Substitutions in a nanobody against ClpS

The target was the ATP-dependent Clp protease adapter protein ClpS from Moraxellaceae.

Target sequence: MTNTKMHFLPTFKILPMLPCCHLDNDNEQDTDLLLAPELKTEEPQYFAVVLYNDDYTPMGFVVEVLMDCFQMPMVKALEVMLAVHREGRGVAGVYSRDIAETKSWAVNTAARKAGYPLLALVEPC

Starting nanobody, numbered sequentially: QVQLVESGGGLVQAGGSLRLSCAASGSILLLLDMGWYRQAPGKQRELVAAINFEGKTNYADSVKGRFTLSRDNAKNTVYLQMNSLKPEDTAVYYCNVEGFSRYWGQGTQVTVSS

Co-folded model of the target and the binder:
């Protein structure tokens, strides 16, 4: 089953640079990404940023937002976008809480500014 | 890297036909929604026709019934057949992934004389 919708409605213009490209202070502290479950807490230490499929956001916008907000190479951004399309959701990355929230905000802000309903949520790992 | 190369433009009299081609490096066209866009001098680039990865097409009202978009996945190429051309169709024509803001090629000039 395909969820693709043609995009002559509403107006789709070539968009300016995504806001997350201007948030260069998103300090990619890679040491926080993968392997630090060193604290035994009741609260999760790591959070996934998860994108959700919809019928209106163009595939190309999702690819570009992934490249810009998550510094993904295009091949990886394509893989995540296809997972979102085919499975209804896709994980863009795993981060500390603050970084995940910043990236989720950047995606959602870029989407709303562009007029799309694309949704990124922060989910505990 | 994605590269999109447009071809097939030229000078044609009103009522004539042209077929534009969009060749992509790699397999990007097999996976994505593709669009044809045009930009006349002094105007913003506008979406003219789109084809999804399943082959379903949609068209701007100004070209409906005159333009036909198709895709050949074996050749990794998208075509825009333009019939009954009018002077107002004069523009540089571009293909791109729908929603991309980058990777624009040089385009192909279509000029329709009255």
């Amino acid at each position: 089953m395909t969820n693709t919708k043609m995009h002559f409605l509403p107006t789709f213009k070539i968009l300016p640079m995504l806001p997350c490209c201007h948030l260069d202070n998103d300090n990619e502290q890679d040491t926080d990404l993968l392997l630090a479950p060193e604290l035994k807490t009741e609260e999760p230490q790591y959070f996934a940023v998860v994108l959700y499929n919809d019928d209106y956001t163009p595939m190309g916008f999702v690819v570009e937002v992934l490249m810009d907000c998550f510094q993904m190479p295009m091949v990886k951004a394509l893989e995540v976008m296809l997972a979102v399309h085919r499975e209804g959701r896709g994980v863009a990355g795993v981060y500390s809480r603050d970084i995940a929230e910043t990236k989720s905000w950047a995606v959602n802000t870029a989407a709303r500014k562009a007029g799309y309903p694309l949704l990124a949520l922060v989910e505990p790992c | 890297q994605v590269q999109l190369v447009e071809s097939g433009g030229g000078l044609v009299q009103a009522g004539g036909s042209l077929r534009l081609s969009c060749a992509a490096s790699g397999s990007i066209l097999l996976l994505l929604d593709m669009g044809w866009y045009r930009q006349a001098p002094g105007k913003q680039r506008e979406l003219v026709a789109a084809i999804n990865f399943e082959g379903k097409t949609n068209y701007a009202d100004s070209v409906k019934g005159r333009f036909t978009l198709s895709r050949d996945n074996a050749k990794n190429t998208v075509y825009l057949q333009m019939n009954s051309l009018k002077p107002e169709d004069t523009a540089v024509y571009y293909c791109n992934v729908e929603g991309f803001s980058r990777y624009w090629g040089q385009g192909t000039q279509v000029t329709v004389s009255s």

All structures and binding outcomes here came from predictions of the interface, and none was measured.

Variant 1. R102K, in CDR3, was predicted to be advantageous over the starting design. Arginine had formed salt bridges with target E64 and D68. Lysine kept only the D68 bridge, along with the packing and backbone hydrogen bond to E64. The nanobody shifted and brought its I28 against target V75, so the benefit may have come from the overall fit. This became the working design.

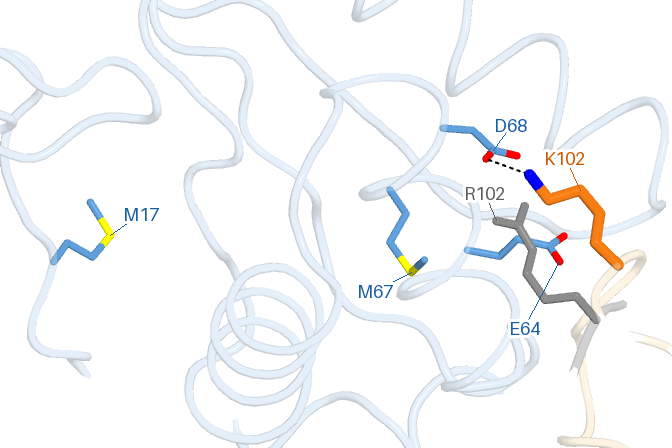
R102K near target E64, M67 and D68, with the old side chain gray, the new one orange and target residues blue. Here and below, any dashes link polar atoms that lie close in one sampled model; the text counts only contacts that most of the models share.

Variant 2. The CDR1 substitution L32R was predicted to be severely damaging. Leucine had rested against target M59 and L78, whereas with arginine the nanobody could not be placed reliably. A charge was probably a poor match for that hydrophobic patch.

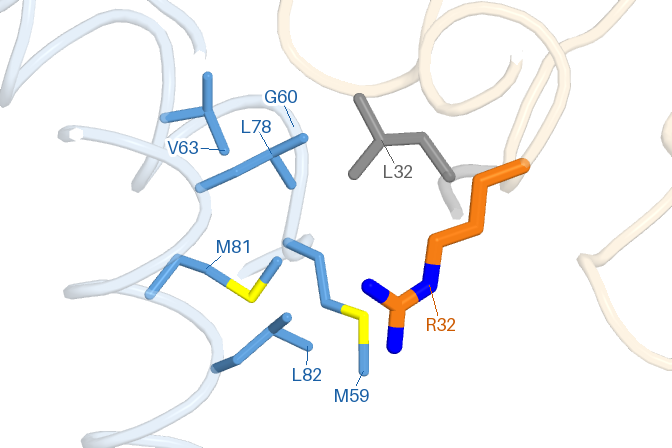
L32R laid onto the earlier pose, near target M59, V63, L78 and M81.

Variant 3. For K102Y, the prediction was strongly damaging. Tyrosine kept the backbone hydrogen bond to target E64 and lay against E64 and D68, but could not form the D68 salt bridge. The pose moved and nanobody Y103 reached target E64, which apparently did not make up for the lost charge pair.

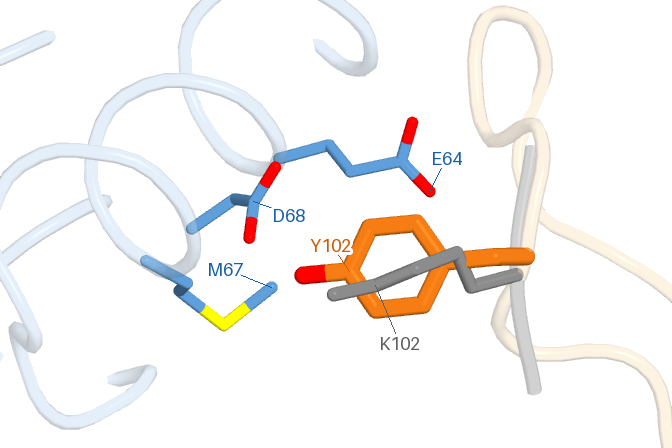
K102Y with target E64, M67 and D68.

Variant 4. I28F, in CDR1, was predicted to be tolerated, with no clear gain. Isoleucine had touched target M74, V75 and L78, and phenylalanine retained the last two. Either hydrophobic side chain seemed adequate, and the working design kept I28.

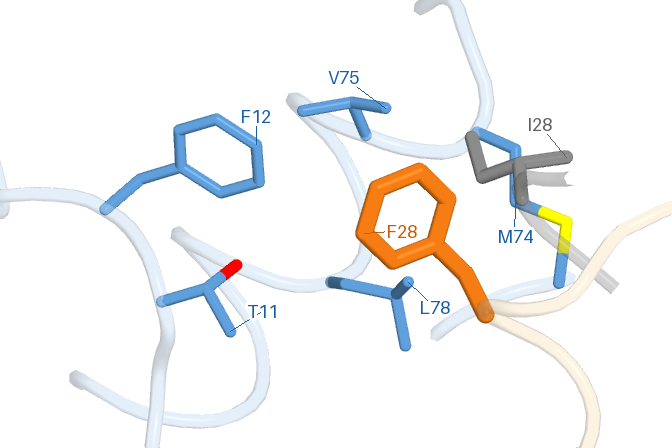
I28F beside target M74, V75 and L78.

Variant 5. Y103K, in CDR3, came out as highly damaging in the prediction. Tyrosine had packed against target M67, while lysine met M74 instead. In the altered pose, nanobody L31 reached target L82, and nanobody D33 and V97 reached target M59. However, nanobody I28 left target V75, and nanobody K102 lost its backbone hydrogen bond to target E64. The losses may have outweighed the new packing.

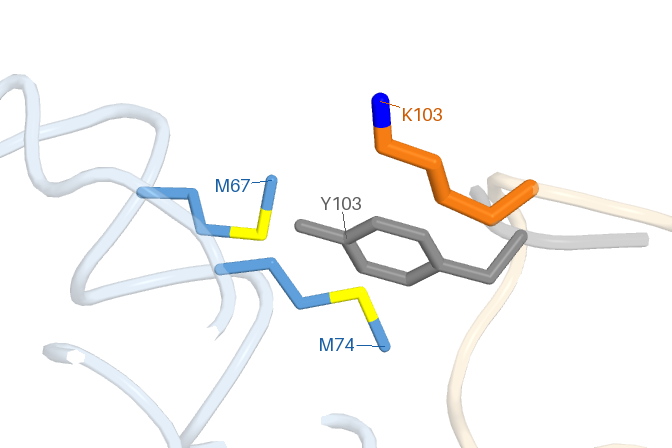
Y103K with target M67 and M74, the old binder laid onto the new pose.

Variant 6. K102S was predicted to be very damaging. Lysine had engaged target E64 and D68, and the serine variant gave no dependable binding pose. As with tyrosine, removing the positive charge next to these acidic residues was a likely cause.

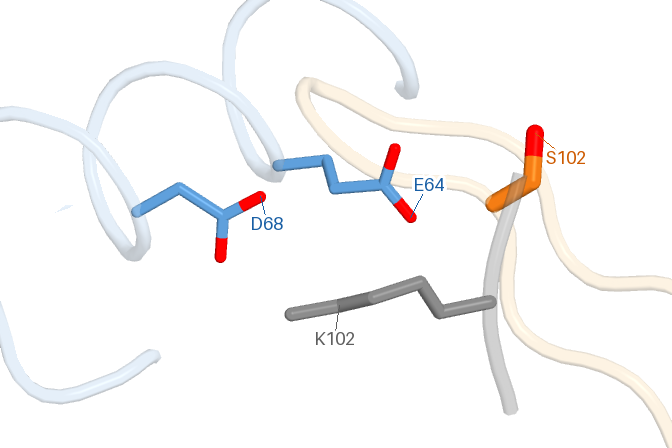
K102S laid onto the earlier pose, with target E64 and D68.

Variant 7. The prediction for E98I, in CDR3, was advantageous. Both glutamate and isoleucine only grazed target P58, G60 and F61, and although the pose moved, the contacts did not explain the gain. The working design became E98I/R102K.

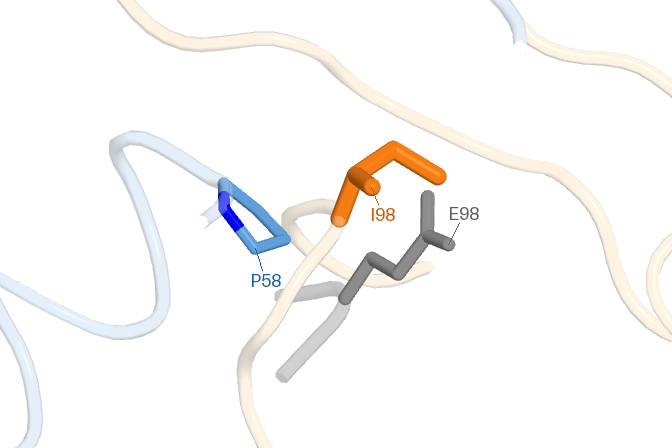
E98I beside target P58.

Variant 8. Y103R was predicted to be advantageous. Arginine preserved tyrosine's packing against target M67 and added salt bridges to E64 and D68. As the pose adjusted, nanobody L31, L32 and F100 gained contact with target L78, M59 and M67, respectively, while nanobody L29 left target M74. Since lysine had fared badly here, albeit before E98I, arginine's longer reach and broad guanidinium group probably mattered beyond charge alone. The working design became E98I/R102K/Y103R.

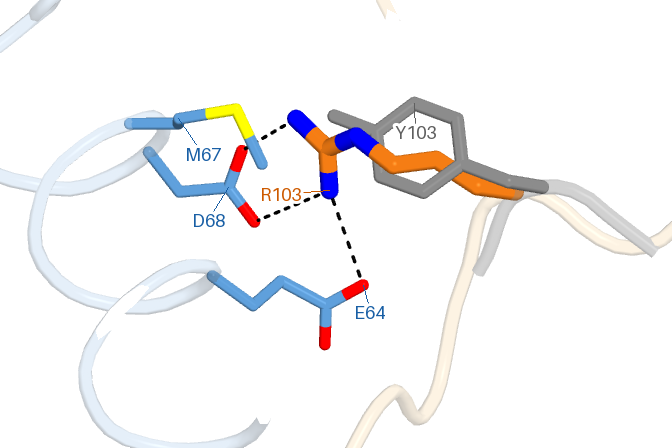
Y103R with target E64, M67 and D68.

Variant 9. In CDR3, F100L was predicted to be strongly damaging. The phenyl ring had spanned target G60, V63, E64 and M67, but leucine reached only G60 and E64. The shifted pose put nanobody I28 against target L78 and formed a hydrogen bond between the backbones of nanobody I98 and target G60. These apparently could not offset the reduced coverage of the helix.

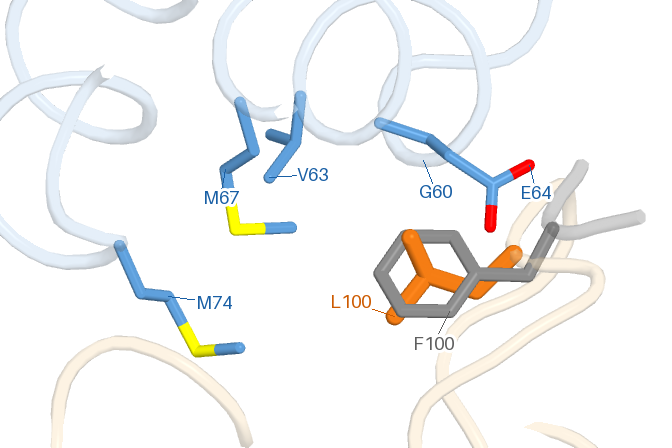
F100L among target G60, V63, E64 and M67.

Variant 10. Y59R, in CDR2, was tolerated in the prediction, leaving the outcome essentially unchanged. The pose moved, but neither side chain made a consistent contact with the target, which probably explained the indifference. It was not carried forward.

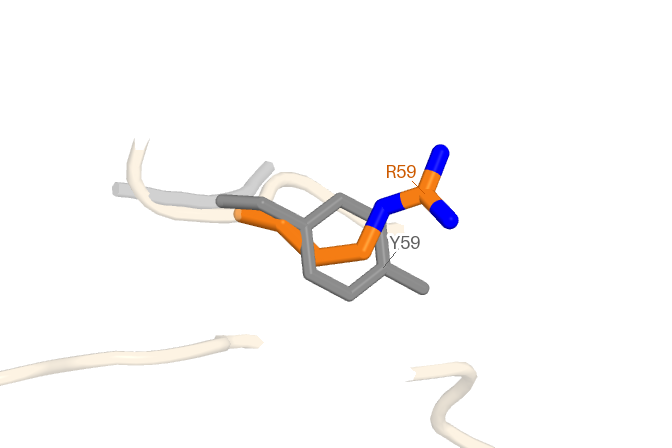
Y59R, with no target residue close enough to be drawn.

Variant 11. F53S, also in CDR2, was predicted to be tolerated but no better. Phenylalanine had touched target F8, in a loop, and serine found no lasting partner. With the change in pose, nanobody I28 gained target V75 and L78, while nanobody L31 lost target L78. The loop contact seemed dispensable or replaceable, and the working design kept F53.

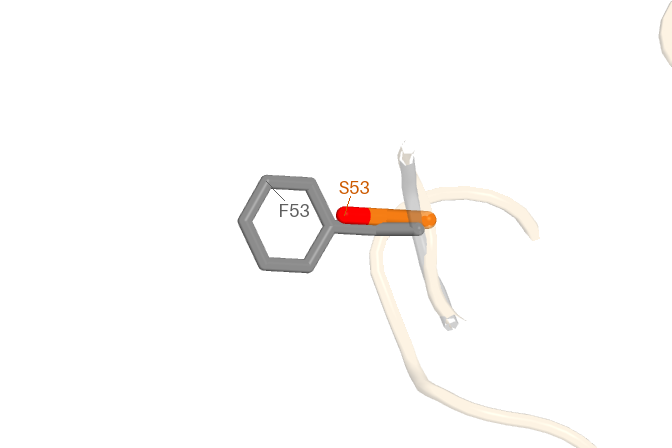
F53S, the old binder laid onto the new pose, with no target residue near enough to be drawn.

Variant 12. A severely damaging outcome was predicted for L32H. Leucine's contacts with target M59 and L78 disappeared, and histidine lay against V63 in a displaced pose. Like arginine, the more polar side chain appeared ill suited to this nonpolar surface.

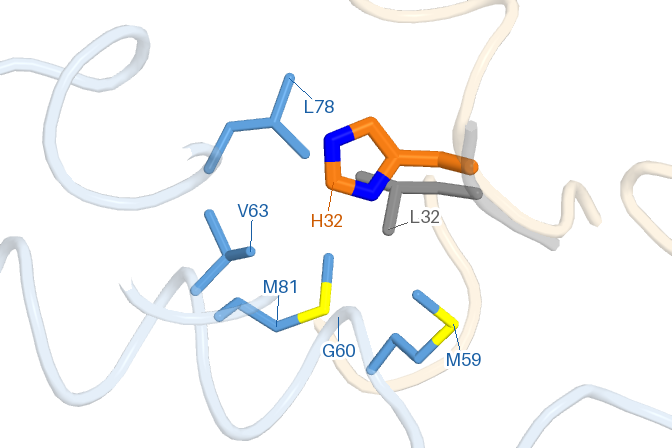
L32H near target M59, V63 and L78.

Variant 13. F100H was predicted to be highly damaging. Histidine hydrogen-bonded to the backbone of target G60 and still touched G60 and E64, but gave up V63 and M67. Leucine had lost the same pair, suggesting that this hydrophobic packing was worth more than an added hydrogen bond.

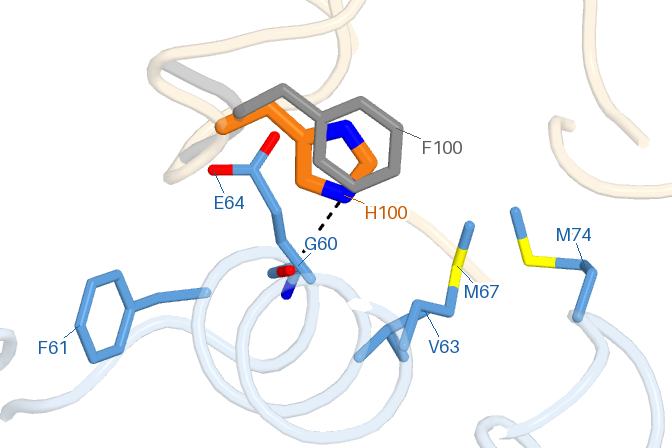
F100H with target G60, V63, E64 and M67.

Variant 14. The CDR3 substitution S101L was predicted to be tolerated, roughly level with the working design. Serine's side-chain hydrogen bond to target E64 was lost, the backbone bond remained, and leucine picked up packing against target F61. The exchange may have been about even, and serine was retained.

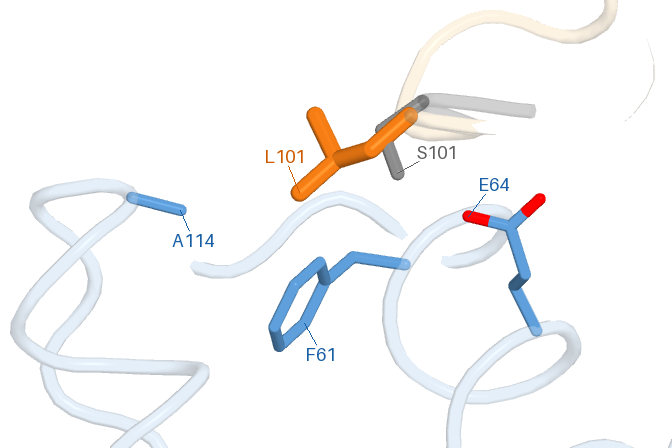
S101L beside target F61, E64 and A114.

Variant 15. L32Y proved very damaging in the prediction. Tyrosine kept leucine's contact with target L78 and added V63 and M74, but lost M59, as histidine had. The wider contact did not help, perhaps because a bulky ring with a polar tip fitted less well than compact leucine.

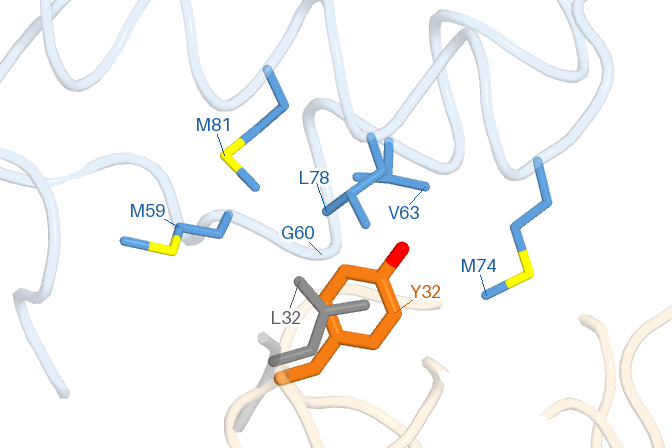
L32Y among target M59, V63, M74 and L78.

Variant 16. F100S was predicted to be severely damaging. Serine formed a hydrogen bond with target E64 but supplied none of the ring's packing on G60, V63, E64 and M67. The pose changed, and nanobody R103 also came away from target M67. This again suggested a need for a large nonpolar side chain.

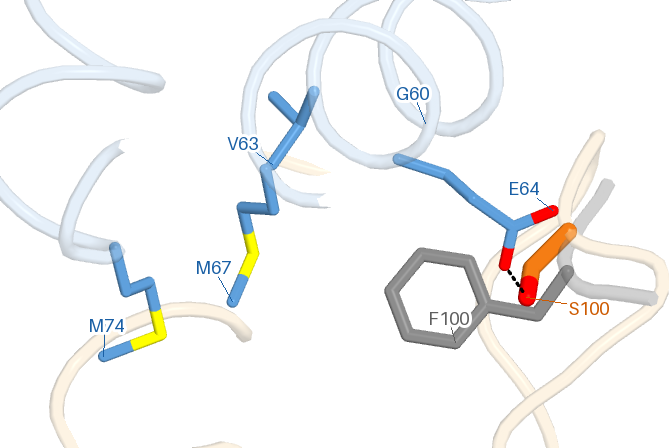
F100S near target G60, V63, E64 and M67.

The best design was variant 8, carrying E98I/R102K/Y103R. Together, these substitutions were predicted to be strongly advantageous over the start, and the interface was modelled with confidence.

Final sequence: QVQLVESGGGLVQAGGSLRLSCAASGSILLLLDMGWYRQAPGKQRELVAAINFEGKTNYADSVKGRFTLSRDNAKNTVYLQMNSLKPEDTAVYYCNVIGFSKRWGQGTQVTVSS

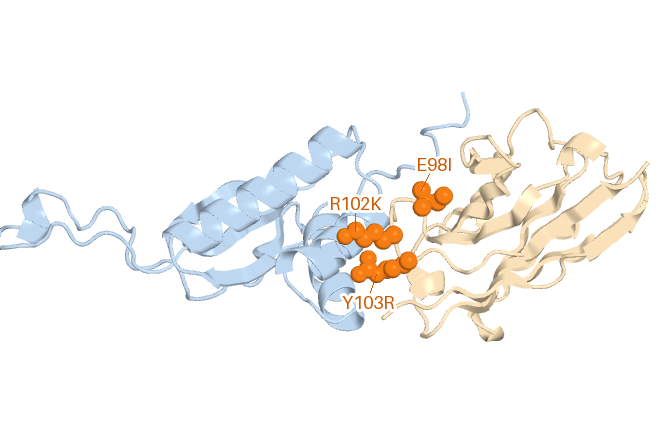
The final complex, with the target pale blue, the nanobody pale orange and the E98I/R102K/Y103R side chains as orange spheres.

Against ClpS, the predictions favored hydrophobic packing on the target's helices combined with charge pairing at its E64 and D68. The packing depended on leucine at nanobody position 32, against target M59 and L78, and phenylalanine at position 100, across target G60, V63, E64 and M67. The acidic pair was best served by lysine at nanobody position 102 and arginine at 103, supported by backbone hydrogen bonds from positions 101 and 102 to target E64. Isoleucine was preferred to glutamate at nanobody position 98 for unclear reasons, while positions 28, 53, 59 and 101 each accepted the one alternative tried.

The predictions argued against charged or polar aromatic side chains at nanobody position 32, smaller or more polar ones at 100, uncharged ones at 102, and lysine at 103. Lysine and arginine were not interchangeable, as the neighbouring positions 102 and 103 had opposite predicted preferences.